Researcher: The target is a bacterial Stage 0 sporulation protein A homolog, possibly just one domain of it: MAEILIVEDEPSINELIRRNLNLTGHHCTQAFDGLSALDLLEKGRYDLLVLDVMLPGLDGYKVFERVQGTPTIFLTAKSELTDKLKGLAMGADDYLTKPFQMLELAARVEAVLRRTKKAETEFTLGDMKCDFDRHQVFLKGAVIECTPKEYELLEVLIRNRNIALSRDKLLDMVWGYDFDGGTRTVDVHIQRLRHKLHLENHIKTVYKLGYRLEA

The starting minibinder is: SPFPLKDLTIQEAFRILNAYYDFYVETGVDPELVEIFEEYIERAQKAKTDEEARALFQEILERVQ

Modelled complex:
Amino acid sequence: MAEILIVEDEPSINELIRRNLNLTGHHCTQAFDGLSALDLLEKGRYDLLVLDVMLPGLDGYKVFERVQGTPTIFLTAKSELTDKLKGLAMGADDYLTKPFQMLELAARVEAVLRRTKKAETEFTLGDMKCDFDRHQVFLKGAVIECTPKEYELLEVLIRNRNIALSRDKLLDMVWGYDFDGGTRTVDVHIQRLRHKLHLENHIKTVYKLGYRLEA
Amino acid sequence: SPFPLKDLTIQEAFRILNAYYDFYVETGVDPELVEIFEEYIERAQKAKTDEEARALFQEILERVQ
């Protein structure tokens, strides 16, 4: 989950961006002009800025000049402006021209966040906590004993959260290519994780696609 | 967009495709999009490199445009 500031003066576009980035698990704060964006940037911390360069009043170039190393994706109406942004603002992480597909914006956001966001050392979901450094799992603060394969499967699901992974993919990722057991091994371990960690409502069976940890 | 999508990983492609698939399944707004996203998720499960995943993602961008 990332904190994203959206700066776009067109309310319908701004809201569509927010809804689409929420689908991939991000929280969005919305600014509809440059001055509001600067106020929010001074008062808050964001992992990513989605910034329209063509704003009424204080334009997006002026907003960008005041950004203190916040990763930024520019939205622009013209490809000539995009080339100028590359030449003038070497720190920008990506660019999109209007009109753009929300699916493409979602992809560029994920790529920028991967390059710029700190690595996770732990993960929390409900009463469960996973400590990646210690390979320990907690439920309501108490250490839960997991077998090595149960821990490895849980970590794979956490690192690929909100992604449906097939039984064959999970078998390969956790047990390896040369494991001669069947995919029922995955089913048994999923049921153990659901029970041990109270994840019945979070580890979903996704019809035709496999298993997914929903966070 | 004048800038090619060059940095997408298999994991990122999966995350986005699953998020949109779930949205279309839950809302029921477009059954054809459900089938399209299901197809691309299944194909992405077989991808072995980030380049393969990026090519699939570029393909779905054009298909749902």
């Amino acid at each position: 989950m990332a904190e994203i500031l959206i700066v776009e003066d067109e309310p319908s576009i701004n809201e569509l961006i927010r809804r689409n980035l929420n689908l991939t698990g991000h929280h969005c704060t919305q600014a509809f002009d440059g001055l509001s964006a600067l106020d929010l940037l001074e008062k808050g911390r964001y992992d990513l800025l989605v910034l329209d360069v063509m704003l009424p009043g204080l334009d997006g170039y002026k907003v960008f000049e005041r950004v203190q190393g916040t990763p930024t994706i520019f939205l622009t109406a013209k490809s000539e402006l995009t080339d100028k942004l590359k030449g003038l603002a070497m720190g920008a992480d990506d660019y999109l021209t209007k009109p753009f597909q929300m699916l493409e914006l979602a992809a560029r956001v994920e790529a920028v966040l991967r390059r710029t966001k700190k690595a996770e050392t732990e993960f929390t979901l409900g009463d469960m906590k996973c400590d990646f450094d210690r390979h320990q799992v907690f439920l309501k603060g108490a250490v839960i004993e997991c077998t090595p394969k149960e821990y490895e499967l849980l970590e794979v699901l956490i690192r690929n959260r909100n992604i449906a992974l097939s039984r064959d993919k999970l078998l390969d990722m956790v047990w390896g290519y040369d494991f001669d057991g069947g995919t029922r091994t995955v089913d048994v371990h999923i049921q153990r994780l659901r029970h041990k960690l109270h994840l019945e409502n979070h580890i979903k069976t996704v019809y035709k696609l496999g298993y997914r940890l929903e966070a | 967009s004048p800038f090619p999508l060059k940095d997408l990983t298999i994991q990122e492609a999966f995350r986005i495709l699953n998020a949109y698939y779930d949205f279309y399944v839950e809302t029921g707004v477009d059954p054809e999009l459900v089938e399209i996203f299901e197809e691309y998720i299944e194909r992405a499960q077989k991808a072995k490199t980030d380049e393969e995943a990026r090519a699939l993602f570029q393909e779905i961008l054009e298909r749902v445009q």

Modeller: All structures and binding changes here are computed by a model that predicts each variant's interface, and none is measured.

Researcher: Take D7M with F14R. The binder's Asp7, in a loop, forms a salt bridge with target Arg115 and a backbone hydrogen bond to Arg114. Phe14, in the first helix, rests on target Ile163.

Modeller: The pair is expected to hurt badly, so the starting sequence remains the working design. Met7 keeps the backbone bond but cannot form the salt bridge, and Arg14 finds no steady partner. Either loss could be responsible.

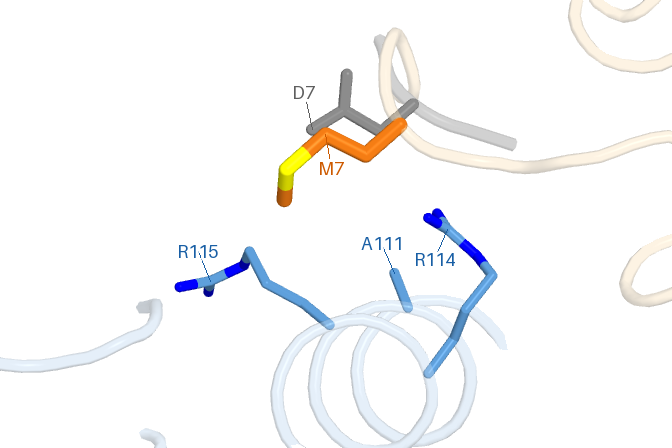
D7M near target Arg114 and Arg115, with the old side chain gray, the new one orange and target residues blue. Throughout, dashed lines are the polar contacts of just the one model drawn; some don't hold up in repeat predictions, and the text doesn't count them.

Researcher: What about E12Q and A47E? Glu12, in the binder's first helix, lies against target Glu110 and forms a salt bridge with Arg114. Ala47, in a loop, only grazes target Lys169.

Modeller: This candidate is expected to hurt and is dropped. Gln12 hydrogen-bonds to the Glu110 backbone but gives up the salt bridge, while Glu47 remains peripheral. The missing charge is a plausible cause, though not an isolated one.

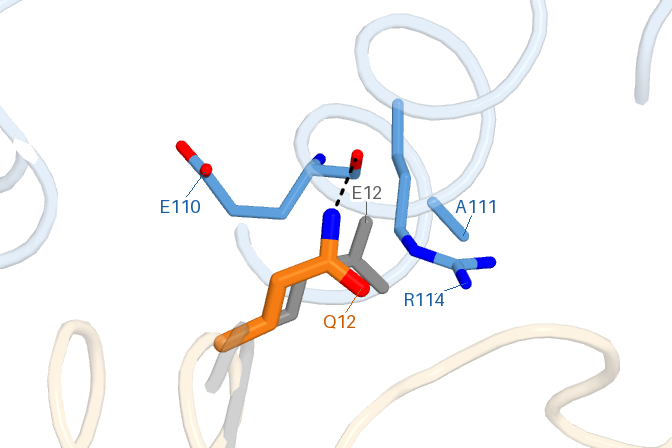
E12Q beside target Glu110, Ala111 and Arg114.

Researcher: And Y20M with I41L? The binder's Tyr20 hydrogen-bonds to target Asn20 and nestles against Leu23 and Leu103. Ile41, in the second helix, just brushes target Leu209.

Modeller: Together they are expected to hurt a great deal, and neither is kept. Met20 touches Met102 and Leu103 but loses Asn20 and Leu23, and Leu41 has no lasting contact. A flexible chain may be unable to span the patch that the ring covers.

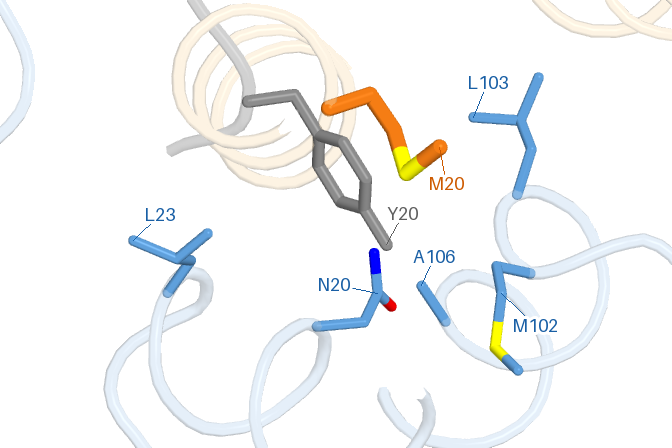
Y20M among target Asn20, Leu23, Met102 and Leu103.

Researcher: Suppose we combine E12D and E42I. Glu12 has its salt bridge to target Arg114, and Glu42, in the second helix, hardly reaches target Leu209.

Modeller: Predicted binding is about the same, so the working design stands. Asp12 preserves the salt bridge, and Ile42 makes no steady contact. Both mutations could be neutral, or their effects could cancel.

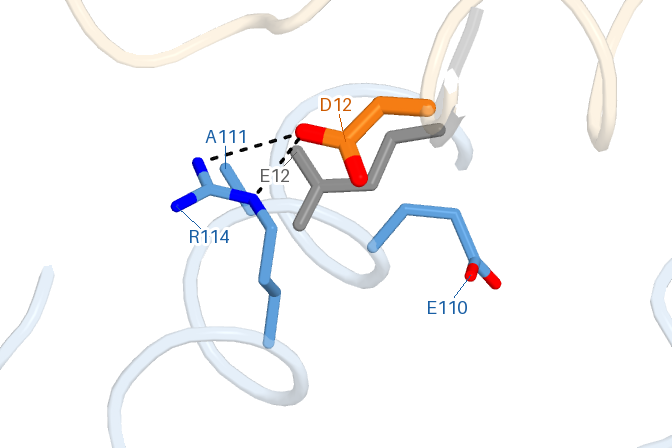
E12D with target Glu110 and Arg114.

Researcher: What does D7N do alone, given Asp7's bonds to target Arg114 and Arg115?

Modeller: It is expected to hurt, and Asp7 stays. Asn7 retains the backbone bond to Arg114, but the Arg115 salt bridge disappears, as does a hydrogen bond from binder Ser1 to target Glu104. Asparagine is nearly aspartate's shape, so the negative charge probably matters, which also fits the Met7 candidate.

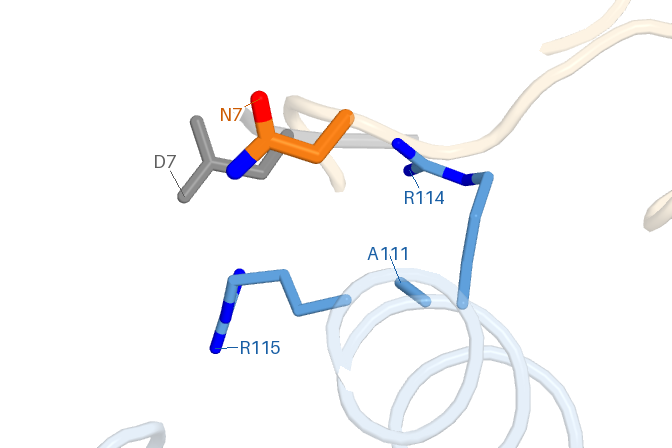
D7N next to target Arg114 and Arg115.

Researcher: And E12D by itself, shortening the side chain that contacts target Glu110 and Arg114?

Modeller: That is expected to help, and it enters the working design. Asp12 holds the Arg114 salt bridge despite sitting near the like-charged Glu110, and binder Pro4 gains a backbone hydrogen bond to target Arg108. The shorter acid may let the binder settle better. It also suggests that E42I offset the benefit earlier.

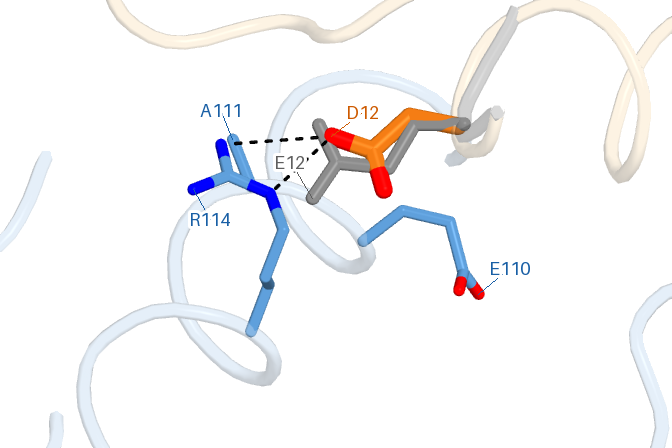
E12D shown against target Glu110, Ala111 and Arg114.

Researcher: How about T9S? Thr9, in the loop before the first helix, leans on target Arg114.

Modeller: Little change is expected, so Thr9 is retained. Serine leans on the same arginine, which suggests that threonine's methyl group adds little.

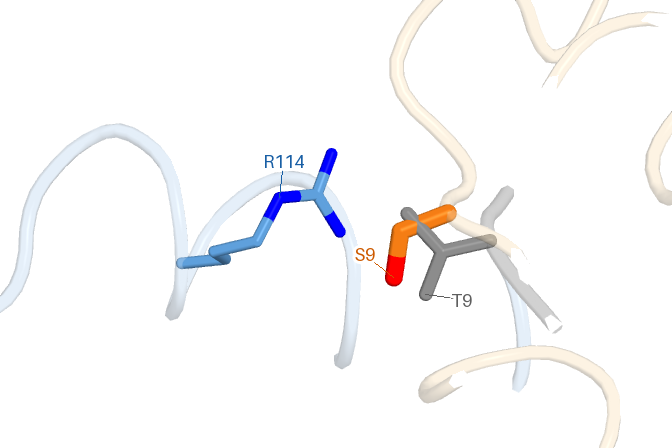
T9S alongside target Arg114.

Researcher: Consider D12Q with E42S. Asp12 pairs with target Arg114 and touches Glu110, while Glu42 skims target Lys208 and Leu209.

Modeller: These are expected to hurt severely and are discarded. Gln12 again trades the salt bridge for a bond to the Glu110 backbone, and Ser42 has no steady partner. Both glutamine candidates point toward a need for an acid at position 12, although each carries another mutation.

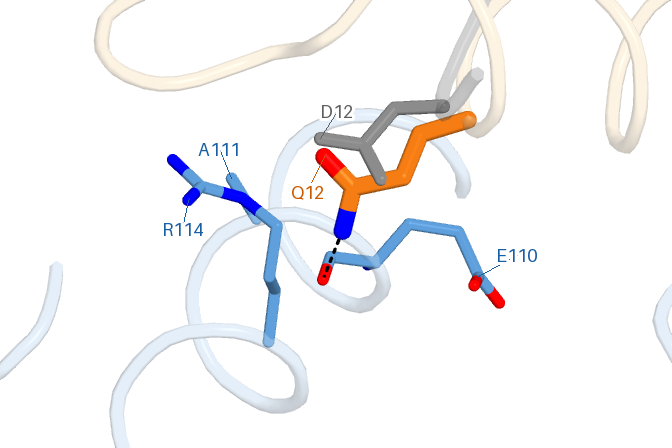
D12Q facing target Glu110 and Arg114.

Researcher: What happens with F14M? In the working design, Phe14 touches target Ile163, Leu165 and Lys169.

Modeller: The mutation is expected to help and is carried forward. Met14 touches only Ile163, but binder Asn18 gains a hydrogen bond to target Arg212, and Glu42 settles against target Leu209. Removing the bulky ring may let neighbouring residues fit better.

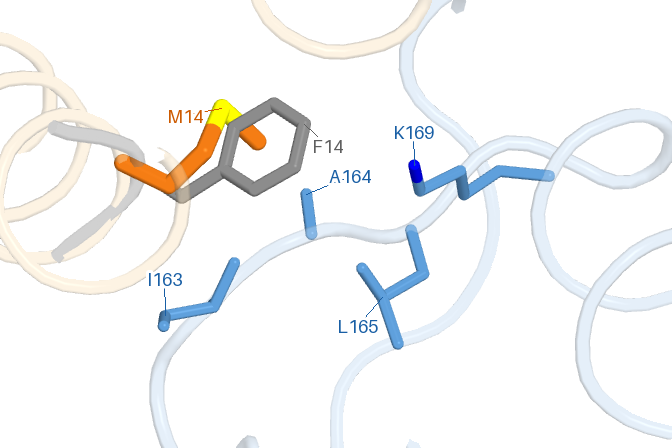
F14M near target Ile163, Leu165 and Lys169.

Researcher: Then M14L, replacing the methionine that sits on target Ile163?

Modeller: It is expected to make no real difference, and Met14 remains. Leucine meets Ile163 too, so either nonpolar chain seems adequate.

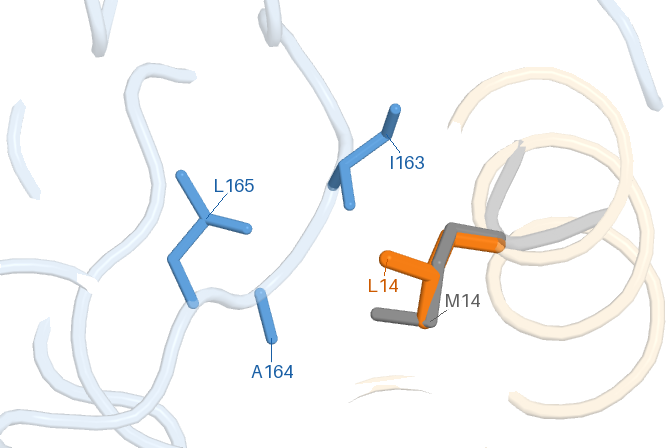
M14L beside target Ile163 and Leu165.

Researcher: What about I41L alone? The binder's Ile41 now rests against target Leu209.

Modeller: The prediction is essentially level, so we keep isoleucine. Leu41 makes the same contact, with some gains and losses elsewhere. That hints that Y20M was the costly part of the earlier pair, though the working design has changed since.

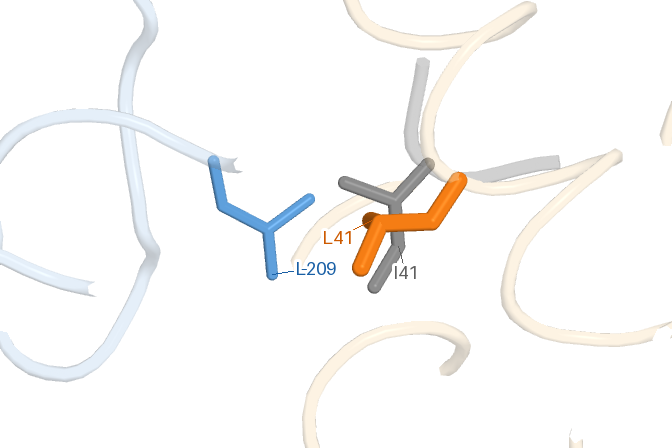
I41L against target Leu209.

Researcher: Take R15E. Arg15, in the binder's first helix, forms a salt bridge with target Glu110 and lies along Ile163.

Modeller: Reversing that charge is expected to hurt greatly, and Arg15 stays. Glu15 still touches Ile163 but places a negative charge beside Glu110, so repulsion probably replaces attraction. Binder Gln11 also loses its hydrogen bond to target Asn160.

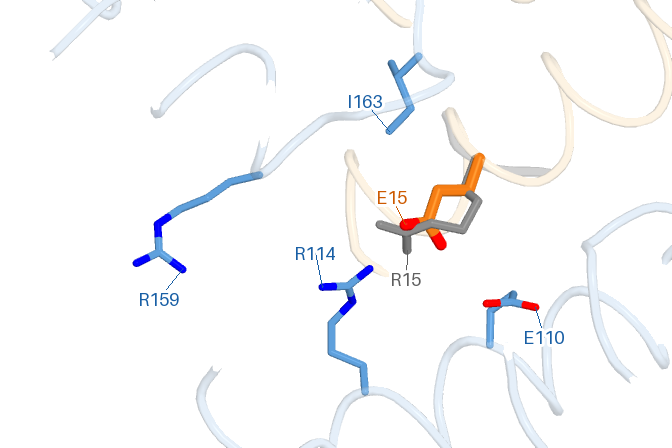
R15E with target Glu110, Arg114, Arg159 and Ile163.

Researcher: And F23A with I41E? The binder's Phe23 contacts target Leu23, and Ile41 contacts target Leu209.

Modeller: The combination is expected to hurt and is set aside. Ala23 still reaches Leu23, with far less surface to offer, and Glu41 leaves Leu209. Binder Met14 and Asn18 also slip off target Ile163. Weaker hydrophobic packing is a likely reason, but the two mutations cannot be separated.

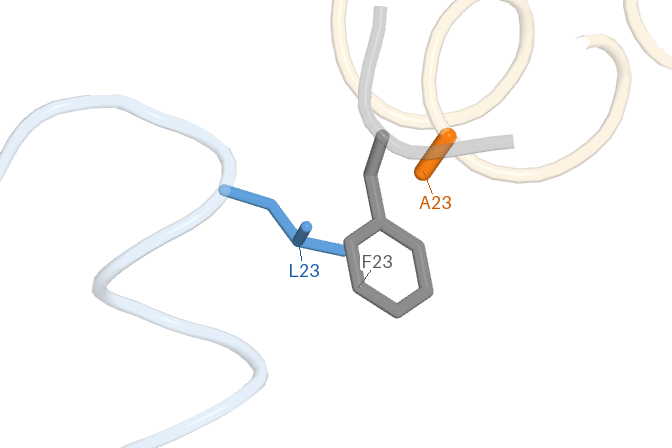
F23A next to target Leu23.

Researcher: What of I16V with Q45N? Ile16, in the first helix, presses on target Ala106, Ala107 and Glu110. Gln45, in the second, hydrogen-bonds to the backbone of target Ala164 and Leu209 and touches Ser166.

Modeller: They are expected to help, and both join the working design. Val16 keeps the alanines and releases Glu110. Asn45 bonds to the backbone of Ala164 and Ser166 and lies against Leu165. Binder Arg15 exchanges its Glu110 salt bridge for a bond to the backbone of target Arg159, so that bridge appears dispensable. Shorter side chains may allow a closer fit, but neither mutation can take the credit alone.

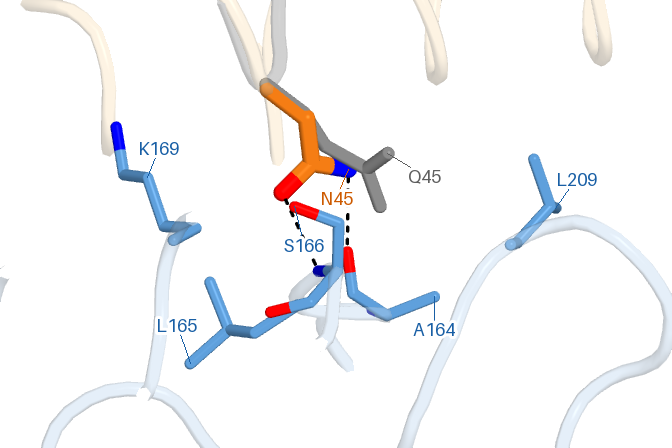
Q45N among target Ala164, Leu165, Ser166 and Leu209.

Researcher: How does Y20W fare? Tyr20 hydrogen-bonds to target Asn20 and covers Leu23 and Leu103.

Modeller: It is expected to neither help nor hurt much, so tyrosine stays. Trp20 loses the hydrogen bond but spreads across Asn20, Leu23, Met102, Leu103 and Ala106. The broader packing may compensate, consistent with this patch suiting an aromatic ring.

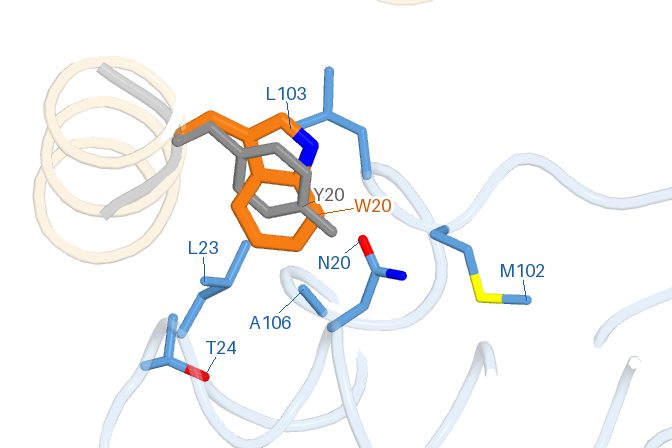
Y20W over target Asn20, Leu23, Met102, Leu103 and Ala106.

Researcher: And M14A, trimming the side chain that meets target Ile163?

Modeller: No appreciable change is expected, and Met14 is kept. Even alanine reaches Ile163. This supports the idea that F14M's predicted gain comes from shedding the ring more than from anything particular to methionine.

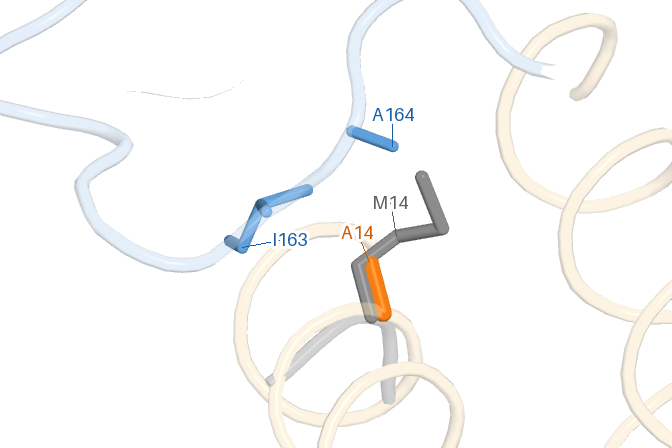
M14A near target Ile163 and Ala164.

Researcher: What about E38D? Glu38, in the binder's second helix, lies against target Leu209.

Modeller: Shortening this acid is expected to hurt, so it is not adopted. Asp38 forms a salt bridge with Lys208, and Arg15 regains its bridge to target Glu110. However, binder residues 38, Tyr21 and Glu42 all lose contact with Leu209, and Asn18 loses its bond to target Arg212. Those losses apparently outweigh the new charge pairs.

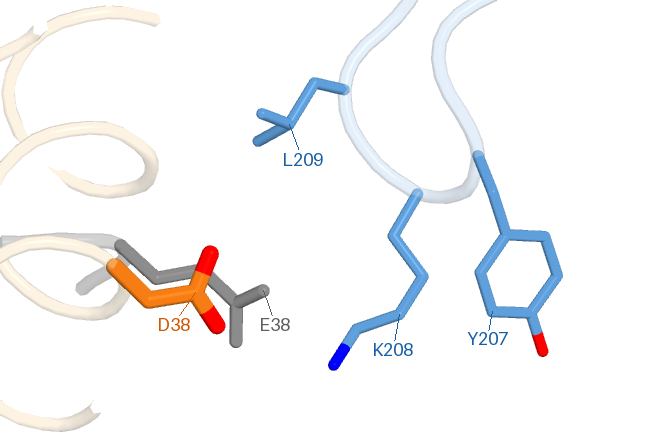
E38D beside target Tyr207, Lys208 and Leu209.

Researcher: Which design comes out best overall?

Modeller: The one carrying E12D, F14M, I16V and Q45N. It is predicted to bind far better than the start, with a confidently modelled interface: SPFPLKDLTIQDAMRVLNAYYDFYVETGVDPELVEIFEEYIERANKAKTDEEARALFQEILERVQ

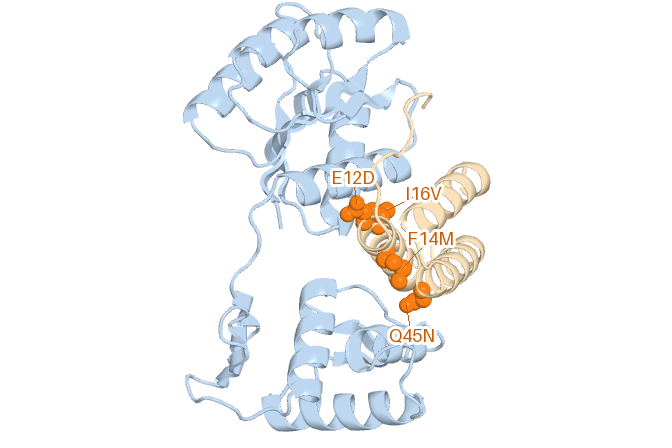
The final complex, with the target pale blue, the binder pale orange and side chains that differ from the start as orange spheres.

Researcher: So what does this target want from a binder?

Modeller: The predictions favor acids facing its arginines: binder Asp7 for Arg115 and Asp12 for Arg114. They also favor Arg15 over an acid near target Glu110.

The target's hydrophobic patch of Leu23, Leu103, Ala106 and Ala107 is covered by binder Val16, Tyr20 and Phe23, supported by Phe37, Phe57 and Leu61, which are never varied. Position 20 accepts tyrosine or tryptophan. Against target Ile163, position 14 suits methionine, leucine or alanine better than phenylalanine. Binder Asn18 and Asn45 hydrogen-bond to the target backbone around Ala164, though Asn45's predicted benefit is seen only together with Val16. Target Leu209 is best kept covered by Tyr21, Glu38, Glu42 and an isoleucine or leucine at 41.

The predictions argue against neutralizing position 7, reversing the charge at 15, or shortening Glu38 to gain a salt bridge at the expense of packing. Less certainly, since the evidence comes from paired mutations, they disfavor glutamine at 12, arginine at 14, glutamate at 41 and losing the rings at 20 and 23.